# Mutations in a nanobody against Arabidopsis At3g17800

The target was the chloroplastic UV-B-induced protein At3g17800 from Arabidopsis thaliana.

Target sequence: ASSASNDASSGSSPKPIAPLQLQSPAGQFLSQILVSHPHLVPAAVEQQLEQLQTDRDSQGQNKDSASVPGTDIVLYRRIAELKENERRRTLEEILYALVVQKFMEANVSLVPSVSPSSDPSGRVDTWPTKVEKLERLHSPEMYEMIHNHLALILGSRMGDLNSVAQISKLRVGQVYAASVMYGYFLKRVDQRFQLEKTMKILPGGSDESKTSVEQAEGTATYQAAVSSHPEVGAFAGGVSAKGFGSEIKPSRLRSYVMSFDAETLQRYATIRSREAVGIIEKHTEALFGKPEIVITPEGTVDSSKDEQIKISFGGMKRLVLEAVTFGSFLWDVESHVDARYHFVLN

Starting nanobody, numbered sequentially along its chain: EVQLVESGGGLVKPGGSLRLSCAASGFTFSDYAAAWFRQAPGKEREFVSGISSGGSTTYADSVKGRFTISRDNAKNSLYLQMNSLRAEDTAVYYCAAYKLGYLSTYDYWGQGTLVTVSS

A model of the two together, with the target as the first chain:
């Protein structure tokens, strides 16, 4: 007999389990399984990936048929394009369902939206601010880097999480998306670090001025990672160098990353698949809405109707930790799916 | 495959009119802001007109009152109605589409269509 009675919720409509609503037939199917039997999602995904592979193989055979005299090559090509777009969307939604399933396994609820509520305070952050589950999901070395990321974003307010700021919703969304990318990068690096640590082949050495050198290395390594994600730096742009330096701590993973050449660092900072990039954008849009844009008379794109939101620093910390965790899970999920389907990588 | 294909360019006398079209394919055009740029020989590319995804329009000062930008999202098409044409309007006209995402600005460009205004 199952323990189905663990669902103690009663009397209200359930909140969505994730902000992005899946629209493909596979995505809608996986969404139902996520709600009813989340432990079955990996098996359902394997079935969907087999179907995708079968469909791809069939399309290869149709290309051979298109070379037969009398075939409408224009119509055939358009059908193939539609099928390819459907496959891409389906693969994106498989990645998303697997990330959502990882959050469910961790007993962490995703924030469903970032919008003004009927809450009397007017704040958007009505979600719990307790973050211990999110913090525990990462290795100690990865968490050292996450802590420094939070220090850069929150600055001196890391000690005053009840403070409330009024800030651009677009800017918060940009920090969220950059934090997803940073979590993806960190997980990728951490997996390599943990393997080399276990095998005792880490780069190393003693340094008598280690605290001072590690502080400088941490700042330089973080700035290199942030320059591929300028939204993080821009969010913290009002934070003084004093606040930056006082909150940044030495980190073993940072020292390890300093051993990378620029080509390796750039490769690790790049999201491997278009589908993963697409999911970051769609997930962030589901949380924060589509940005409104204006094309200026100079021909540049600008955001002219950006909504202001009221959010506590504790709420902001919760969002950033969720974003980093999302990126970390996305790396694992993308690698798992790629091993089975071999989609086009960046 | 993503494409923006301009058409409607040609030779026209000063004071005349011309309508440029841009056909978009391979992406969800309705999510994008769109614009016309132009480049005369030996000059830098300059902004002509833009239209947001919601339909708000912007014009360079040099074309205000003479040019009208519009879009038809059902046909994935962008248009530029050019009236009261002058010799200085002679240029290659480019269609562009822009989307502001949370990770990047995404843009696509066409190959251009030549407009020549001469007597």
């Amino acid at each position: 007999a199952s323990s189905a009675s663990n669902d103690a919720s009663s009397g209200s409509s359930p909140k969505p389990i994730a902000p992005l609503q899946l629209q493909s037939p596979a995505g809608q199917f996986l969404s139902q399984i996520l709600v009813s039997h989340p432990h079955l999602v990996p098996a359902a995904v394997e079935q969907q990936l087999e179907q995708l592979q079968t469909d791809r193989d069939s399309q290869g055979q149709n290309k051979d048929s298109a070379s037969v005299p009398g075939t409408d090559i224009v119509l055939y090509r358009r059908i193939a394009e539609l099928k390819e777009n459907e496959r891409r969307r389906t693969l994106e939604e498989i990645l998303y369902a697997l990330v959502v399933q990882k959050f469910m396994e961790a007993n962490v609820s995703l924030v469903p939206s970032v919008s003004p509520s009927s809450d009397p305070s007017g704040r958007v952050d009505t979600w719990p601010t307790k973050v211990e589950k999110l913090e525990r999901l990462h290795s100690p070395e990865m968490y050292e880097m996450i802590h420094n990321h939070l220090a850069l974003i929150l600055g001196s307010r890391m000690g005053d999480l009840n403070s409330v700021a009024q800030i651009s919703k677009l800017r918060v969304g940009q920090v969220y998306a950059a934090s997803v990318m940073y979590g993806y990068f960190l997980k990728r690096v951490d997996q390599r670090f943990q393997l080399e640590k276990t095998m005792k082949i880490l780069p190393g050495g003693s340094d008598e001025s280690k605290t001072s050198v590690e502080q400088a290395e941490g700042t330089a390594t973080y700035q290199a990672a942030v320059s591929s994600h300028p939204e993080v730096g821009a969010f913290a742009g009002g934070v003084s160098a004093k606040g930056f330096g006082s909150e940044i701590k030495p980190s073993r993973l940072r020292s390890y990353v300093m051993s990378f050449d620029a080509e390796t660092l750039q490769r690790y900072a790049t999201i491997r698949s278009r589908e993963a990039v697409g999911i970051i954008e769609k997930h962030t849009e589901a949380l924060f809405g589509k940005p409104e844009i204006v094309i200026t008379p100079e021909g540049t794109v600008d955001s002219s109707k950006d909504e202001q939101i009221k959010i506590s620093f504790g709420g902001m910390k919760r969002l950033v930790l969720e974003a980093v965790t999302f990126g970390s899970f996305l790396w694992d999920v993308e690698s798992h799916v790629d091993a089975r389907y071999h989609f086009v990588l960046n | 495959e993503v494409q923006l294909v301009e058409s409607g360019g040609g030779l026209v006398k000063p004071g005349g009119s011309l309508r440029l079209s841009c056909a978009a394919s391979g992406f969800t055009f309705s999510d994008y802001a769109a614009a016309w740029f132009r480049q005369a020989p030996g000059k830098e590319r300059e902004f002509v007109s833009g239209i947001s995804s919601g339909g708000s329009t912007t014009y360079a000062d040099s074309v205000k009152g003479r040019f009208t930008i519009s879009r038809d999202n059902a046909k994935n098409s962008l248009y530029l109605q050019m009236n009261s044409l002058r010799a200085e309007d002679t240029a290659v006209y480019y269609c562009a589409a822009y989307k502001l995402g949370y990770l990047s600005t995404y843009d696509y460009w066409g190959q251009g269509t030549l407009v020549t205004v001469s007597s």

All structures and outcomes were computed rather than measured, with each effect judged by comparing predicted interfaces.

1. The first candidate combined T28E and S30D in CDR1 with Y98V in CDR3. Only Y98 had steady contacts, with target I295 and V301. This was probably a poorer predicted binder, so the start remained the running best. Valine touched target I293 and V301 but missed I295, while CDR3 lost a salt bridge to target E285 and backbone hydrogen bonds to E281. Those losses may have mattered, though no single mutation could be blamed.

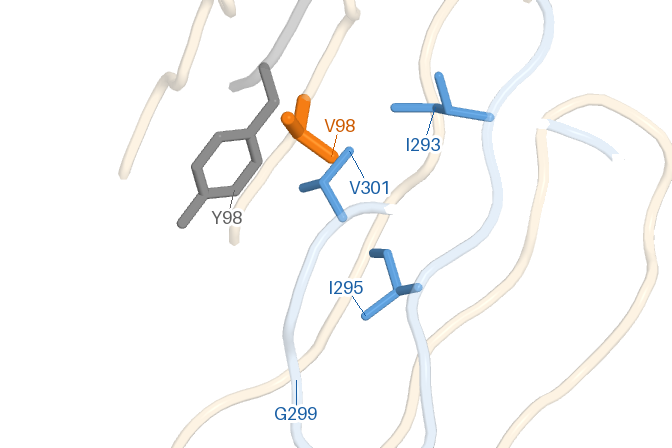
Y98V beside target I293, I295, G299 and V301, with the old side chain gray, the new one orange and target residues blue. Here and below, any dashes link polar atoms that lie close in one sampled model; only those that persist from model to model count as bonds in the text.

2. Next came D31W and A35I in CDR1, with L103M in CDR3. D31 formed a salt bridge with target K290, A35 grazed I295, and L103 nestled among A177, M181, I280 and E281. Predicted affinity decreased, and the mutations were dropped. Tryptophan lay against target E285 and K290, isoleucine met I295, and methionine exchanged A177 for V277. Losing the salt bridge, along with binder Y106's hydrogen bond to target E281, may have outweighed the new packing.

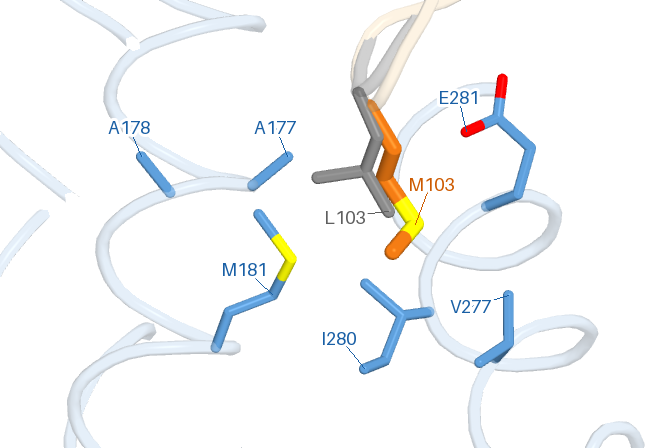
L103M among target A177, M181, V277, I280 and E281.

3. This candidate carried G26E, T28D and A35R in CDR1, plus Y108H in CDR3. Of the old residues, only A35 even brushed the target, at I295. The set was predicted to stabilize the complex and became the running best. Arginine rested on target I295 and hydrogen-bonded to the G299 backbone, plausibly because its long chain could cover a nonpolar surface and still deliver a polar tip. Binder E26 only skimmed target N85, R88 and R274, making R35 the likeliest, though unproven, contributor.

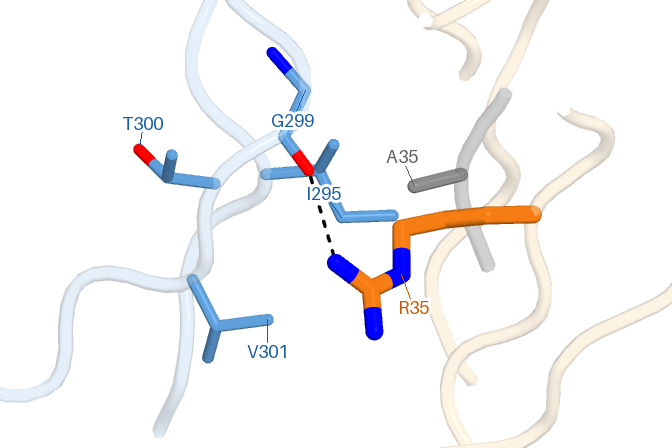
A35R beside target I295, G299, T300 and V301.

4. The reversions E26G and D28T accompanied L103M. E26 had only glancing contacts, D28 had no steady ones, and L103 sat against the target's helices. Predicted affinity hardly moved, and the running best stood. Methionine again reached target V277 instead of A177, suggesting a tolerable hydrophobic exchange and little need for the two acidic residues.

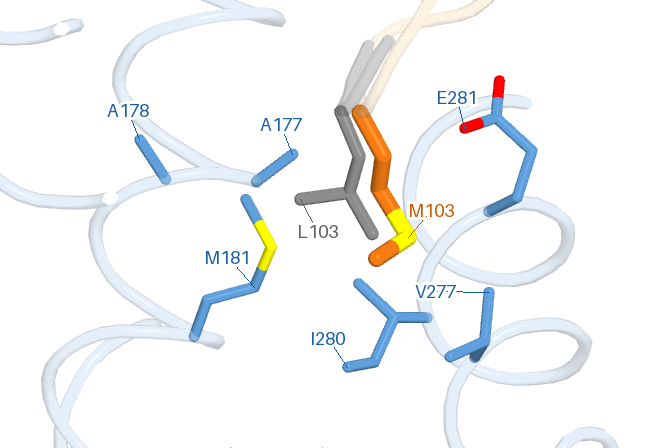
L103M with target A177, M181, V277 and I280.

5. D31Q and R35Y were joined by Y98R and S104K in CDR3. Beforehand, D31 paired with target K290, R35 held I295 and G299, Y98 touched I293 and V301, and S104 grazed E281. The combination was computed to be unfavorable and was discarded. Glutamine hydrogen-bonded to target K290, tyrosine met I295 and T300, arginine paired with D302, and lysine touched P230. These gains apparently could not replace the hydrogen bond to target G299 and the salt bridges to K290 and E285.

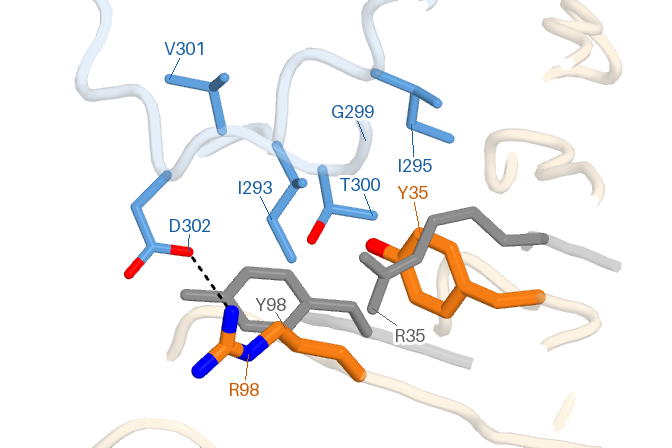
R35Y and Y98R near target I293, I295, T300 and D302.

6. A34W in CDR1 and T58N in CDR2 came with L103W and S104N. A34 and S104 lightly touched target I295 and E281, respectively; T58 hydrogen-bonded to the I295 backbone, and L103 occupied its helical patch. The result was a comparable predicted binder and was not kept. Binder N58 preserved the hydrogen bond, and W103 reached target E231 and V277 while leaving I280. The patch seemed to accept a larger side chain without obvious reward.

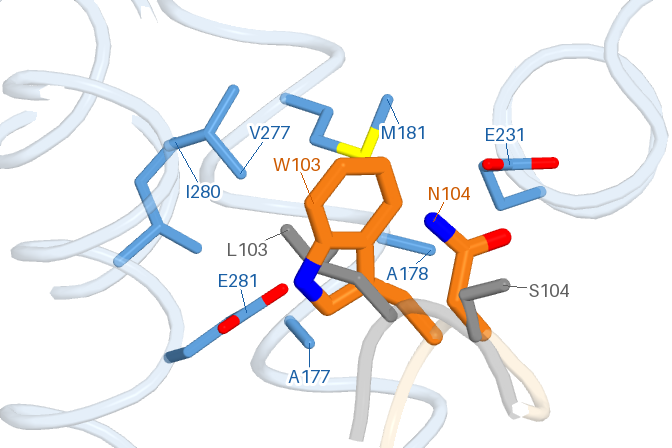
L103W and S104N near target A177, M181, E231, V277 and E281.

7. E26G and D28T returned, alongside S52T in CDR2 and K99R and T105E in CDR3. S52 brushed target I295 and K99 paired with E285, while the others made little or no contact. Predicted affinity increased, and all five mutations entered the running best. Threonine pressed against target I295, and arginine kept the salt bridge. Threonine's extra methyl group may have helped by covering more nonpolar surface, but its effect was not isolated.

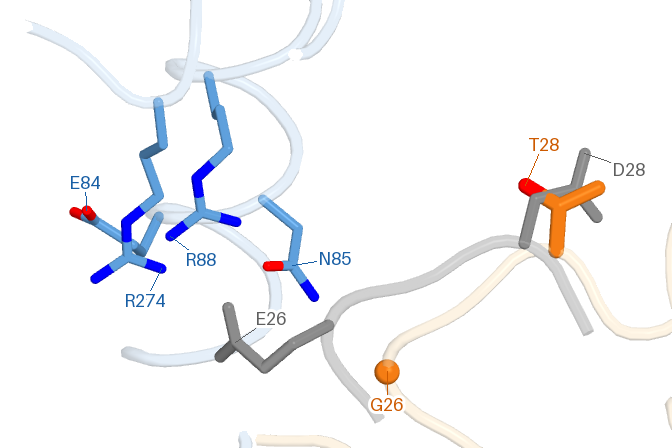
E26G and D28T with target E84, N85, R88 and R274.

8. Three CDR3 mutations followed: A97T, G101V and E105T. Only G101 touched the target, faintly, at E281. The change was computed to be roughly neutral and was left behind. Valine leaned on target E281, but the backbones of binder Y102 and L103 lost their hydrogen bonds to it, perhaps cancelling any gain.

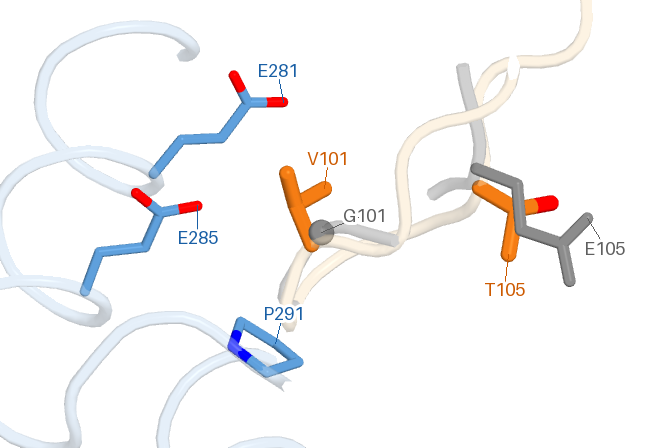
G101V and E105T with target E281, E285 and P291.

9. S104R alone replaced a serine in marginal contact with target E281. Predicted affinity stayed about level, leaving the running best in place. Arginine merely grazed target V277 and E281 and formed no salt bridge, which may explain why positive charge added little. New hydrogen bonds elsewhere brought no evident benefit.

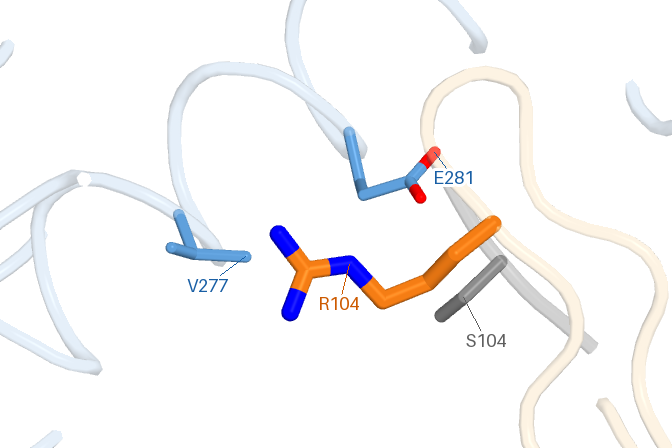
S104R near target V277 and E281.

10. T52V and G101T altered a threonine lying against target I295 and a glycine just reaching E281. This was a slightly better predicted binder and became the running best. Valine kept the contact with target I295, while the new threonine touched and hydrogen-bonded to E281. Binder Y102 and L103 again lost their backbone bonds to that glutamate, but threonine, unlike valine at 101, offered a hydroxyl in return. Either this or a more hydrophobic position 52 could explain the small gain.

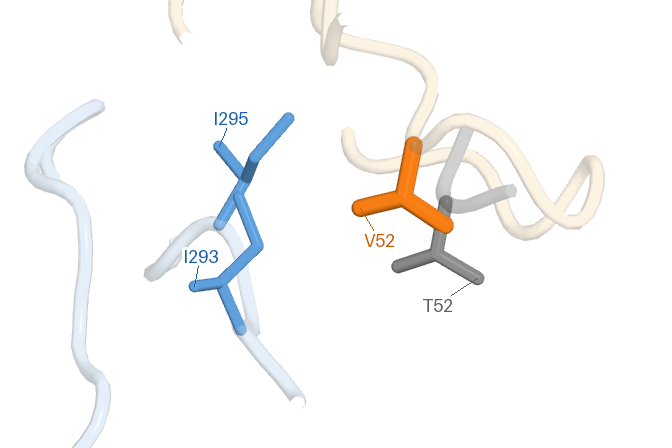
T52V beside target I293 and I295.

11. V52T and T101G reversed those mutations, with E105V added. V52 had touched target I295 and T101 had bonded to E281, whereas E105 had no steady partner. The computed effect was negligible, and the running best stayed. The backbone hydrogen bonds to target E281 returned, suggesting that the two ways of holding it were nearly equivalent.

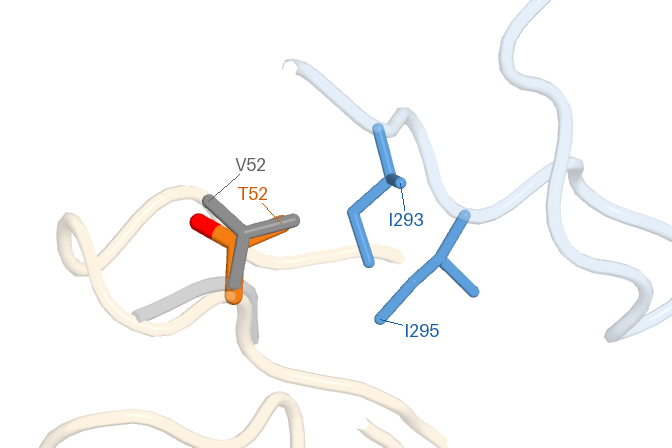
V52T beside target I293 and I295.

12. A97T and E105Q changed two residues without lasting target contacts. They were predicted neither to stabilize nor to destabilize the complex appreciably, and were not retained. The replacements also stayed clear of the target, the likely reason they mattered so little.

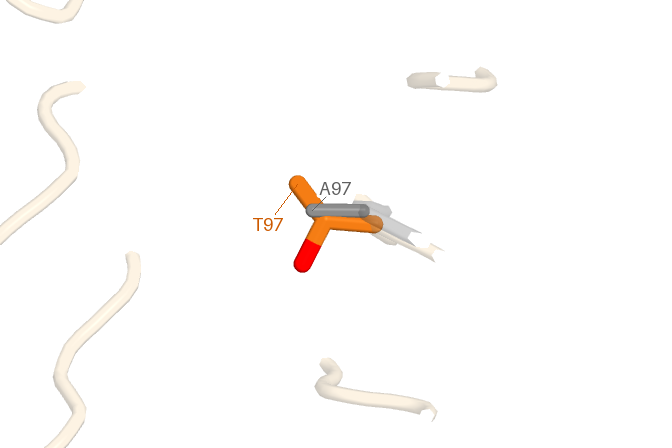
A97T, with no target residue close enough to be drawn.

13. Y98V was now made alone, where tyrosine touched target I293 and V301. Predicted affinity was essentially unchanged, and tyrosine stayed. Valine kept only target V301. The first candidate's probable setback may therefore have come from its other mutations, or from losing contact with target I295 before binder R35 and V52 were there to cover it.

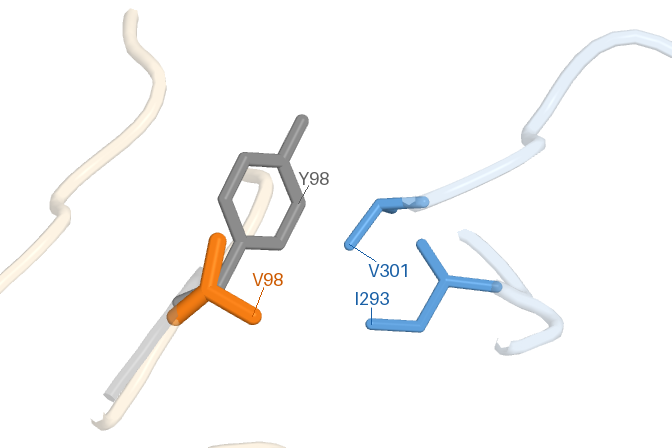
Y98V beside target I293 and V301.

14. L100W enlarged a CDR3 residue seated against target L170, P291 and I293. It gave a similar predicted binder, so leucine remained. Tryptophan touched the same residues, suggesting that leucine already supplied the useful hydrophobic contact.

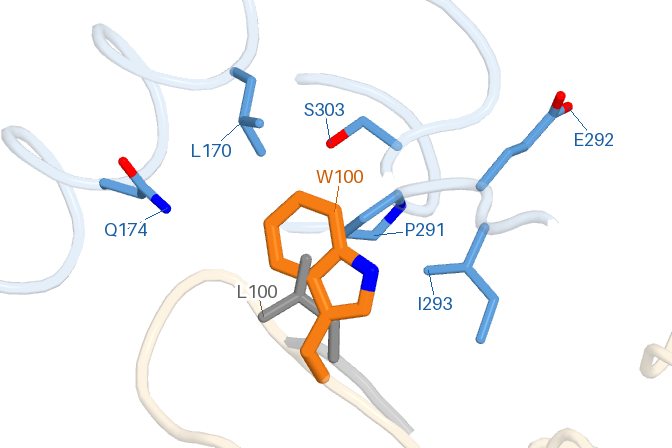
L100W among target L170, Q174, P291 and I293.

The overall best was candidate 10, a far better predicted binder than the start, with a confidently modelled interface. It carried A35R, S52V, K99R, G101T, T105E and Y108H.

Final sequence: EVQLVESGGGLVKPGGSLRLSCAASGFTFSDYAARWFRQAPGKEREFVSGIVSGGSTTYADSVKGRFTISRDNAKNSLYLQMNSLRAEDTAVYYCAAYRLTYLSEYDHWGQGTLVTVSS

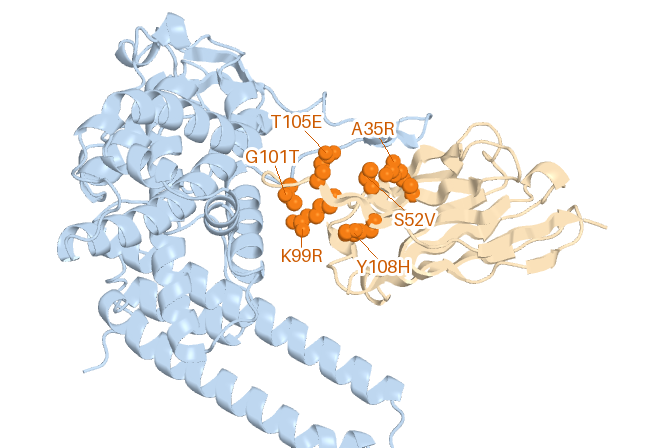
The final complex, with the target pale blue, the binder pale orange and side chains that differ from the start as orange spheres.

Along the target's strands, the predictions favored covering I295 with nonpolar atoms while hydrogen-bonding to exposed backbone. Binder F47 and a small branched residue at 52 supplied cover, while R35 and T58 did both. Toward the helices, the favored designs kept hydrophobic residues at 100 and 103 around Y102, whose contacts spanned target L170, F288 and P291. They also matched the target's charges, with an acid at binder 31 for K290, a base at 99 for E285, and hydrogen-bond donors such as T101 and Y106 for E281.

The predictions showed no clear reward for extra bulk at binder 100 or 103, positive charge at 104, or further changes at 97 and 105. They argued against giving up the salt bridges or R35's backbone bond to the target, although that evidence came only from combined mutations.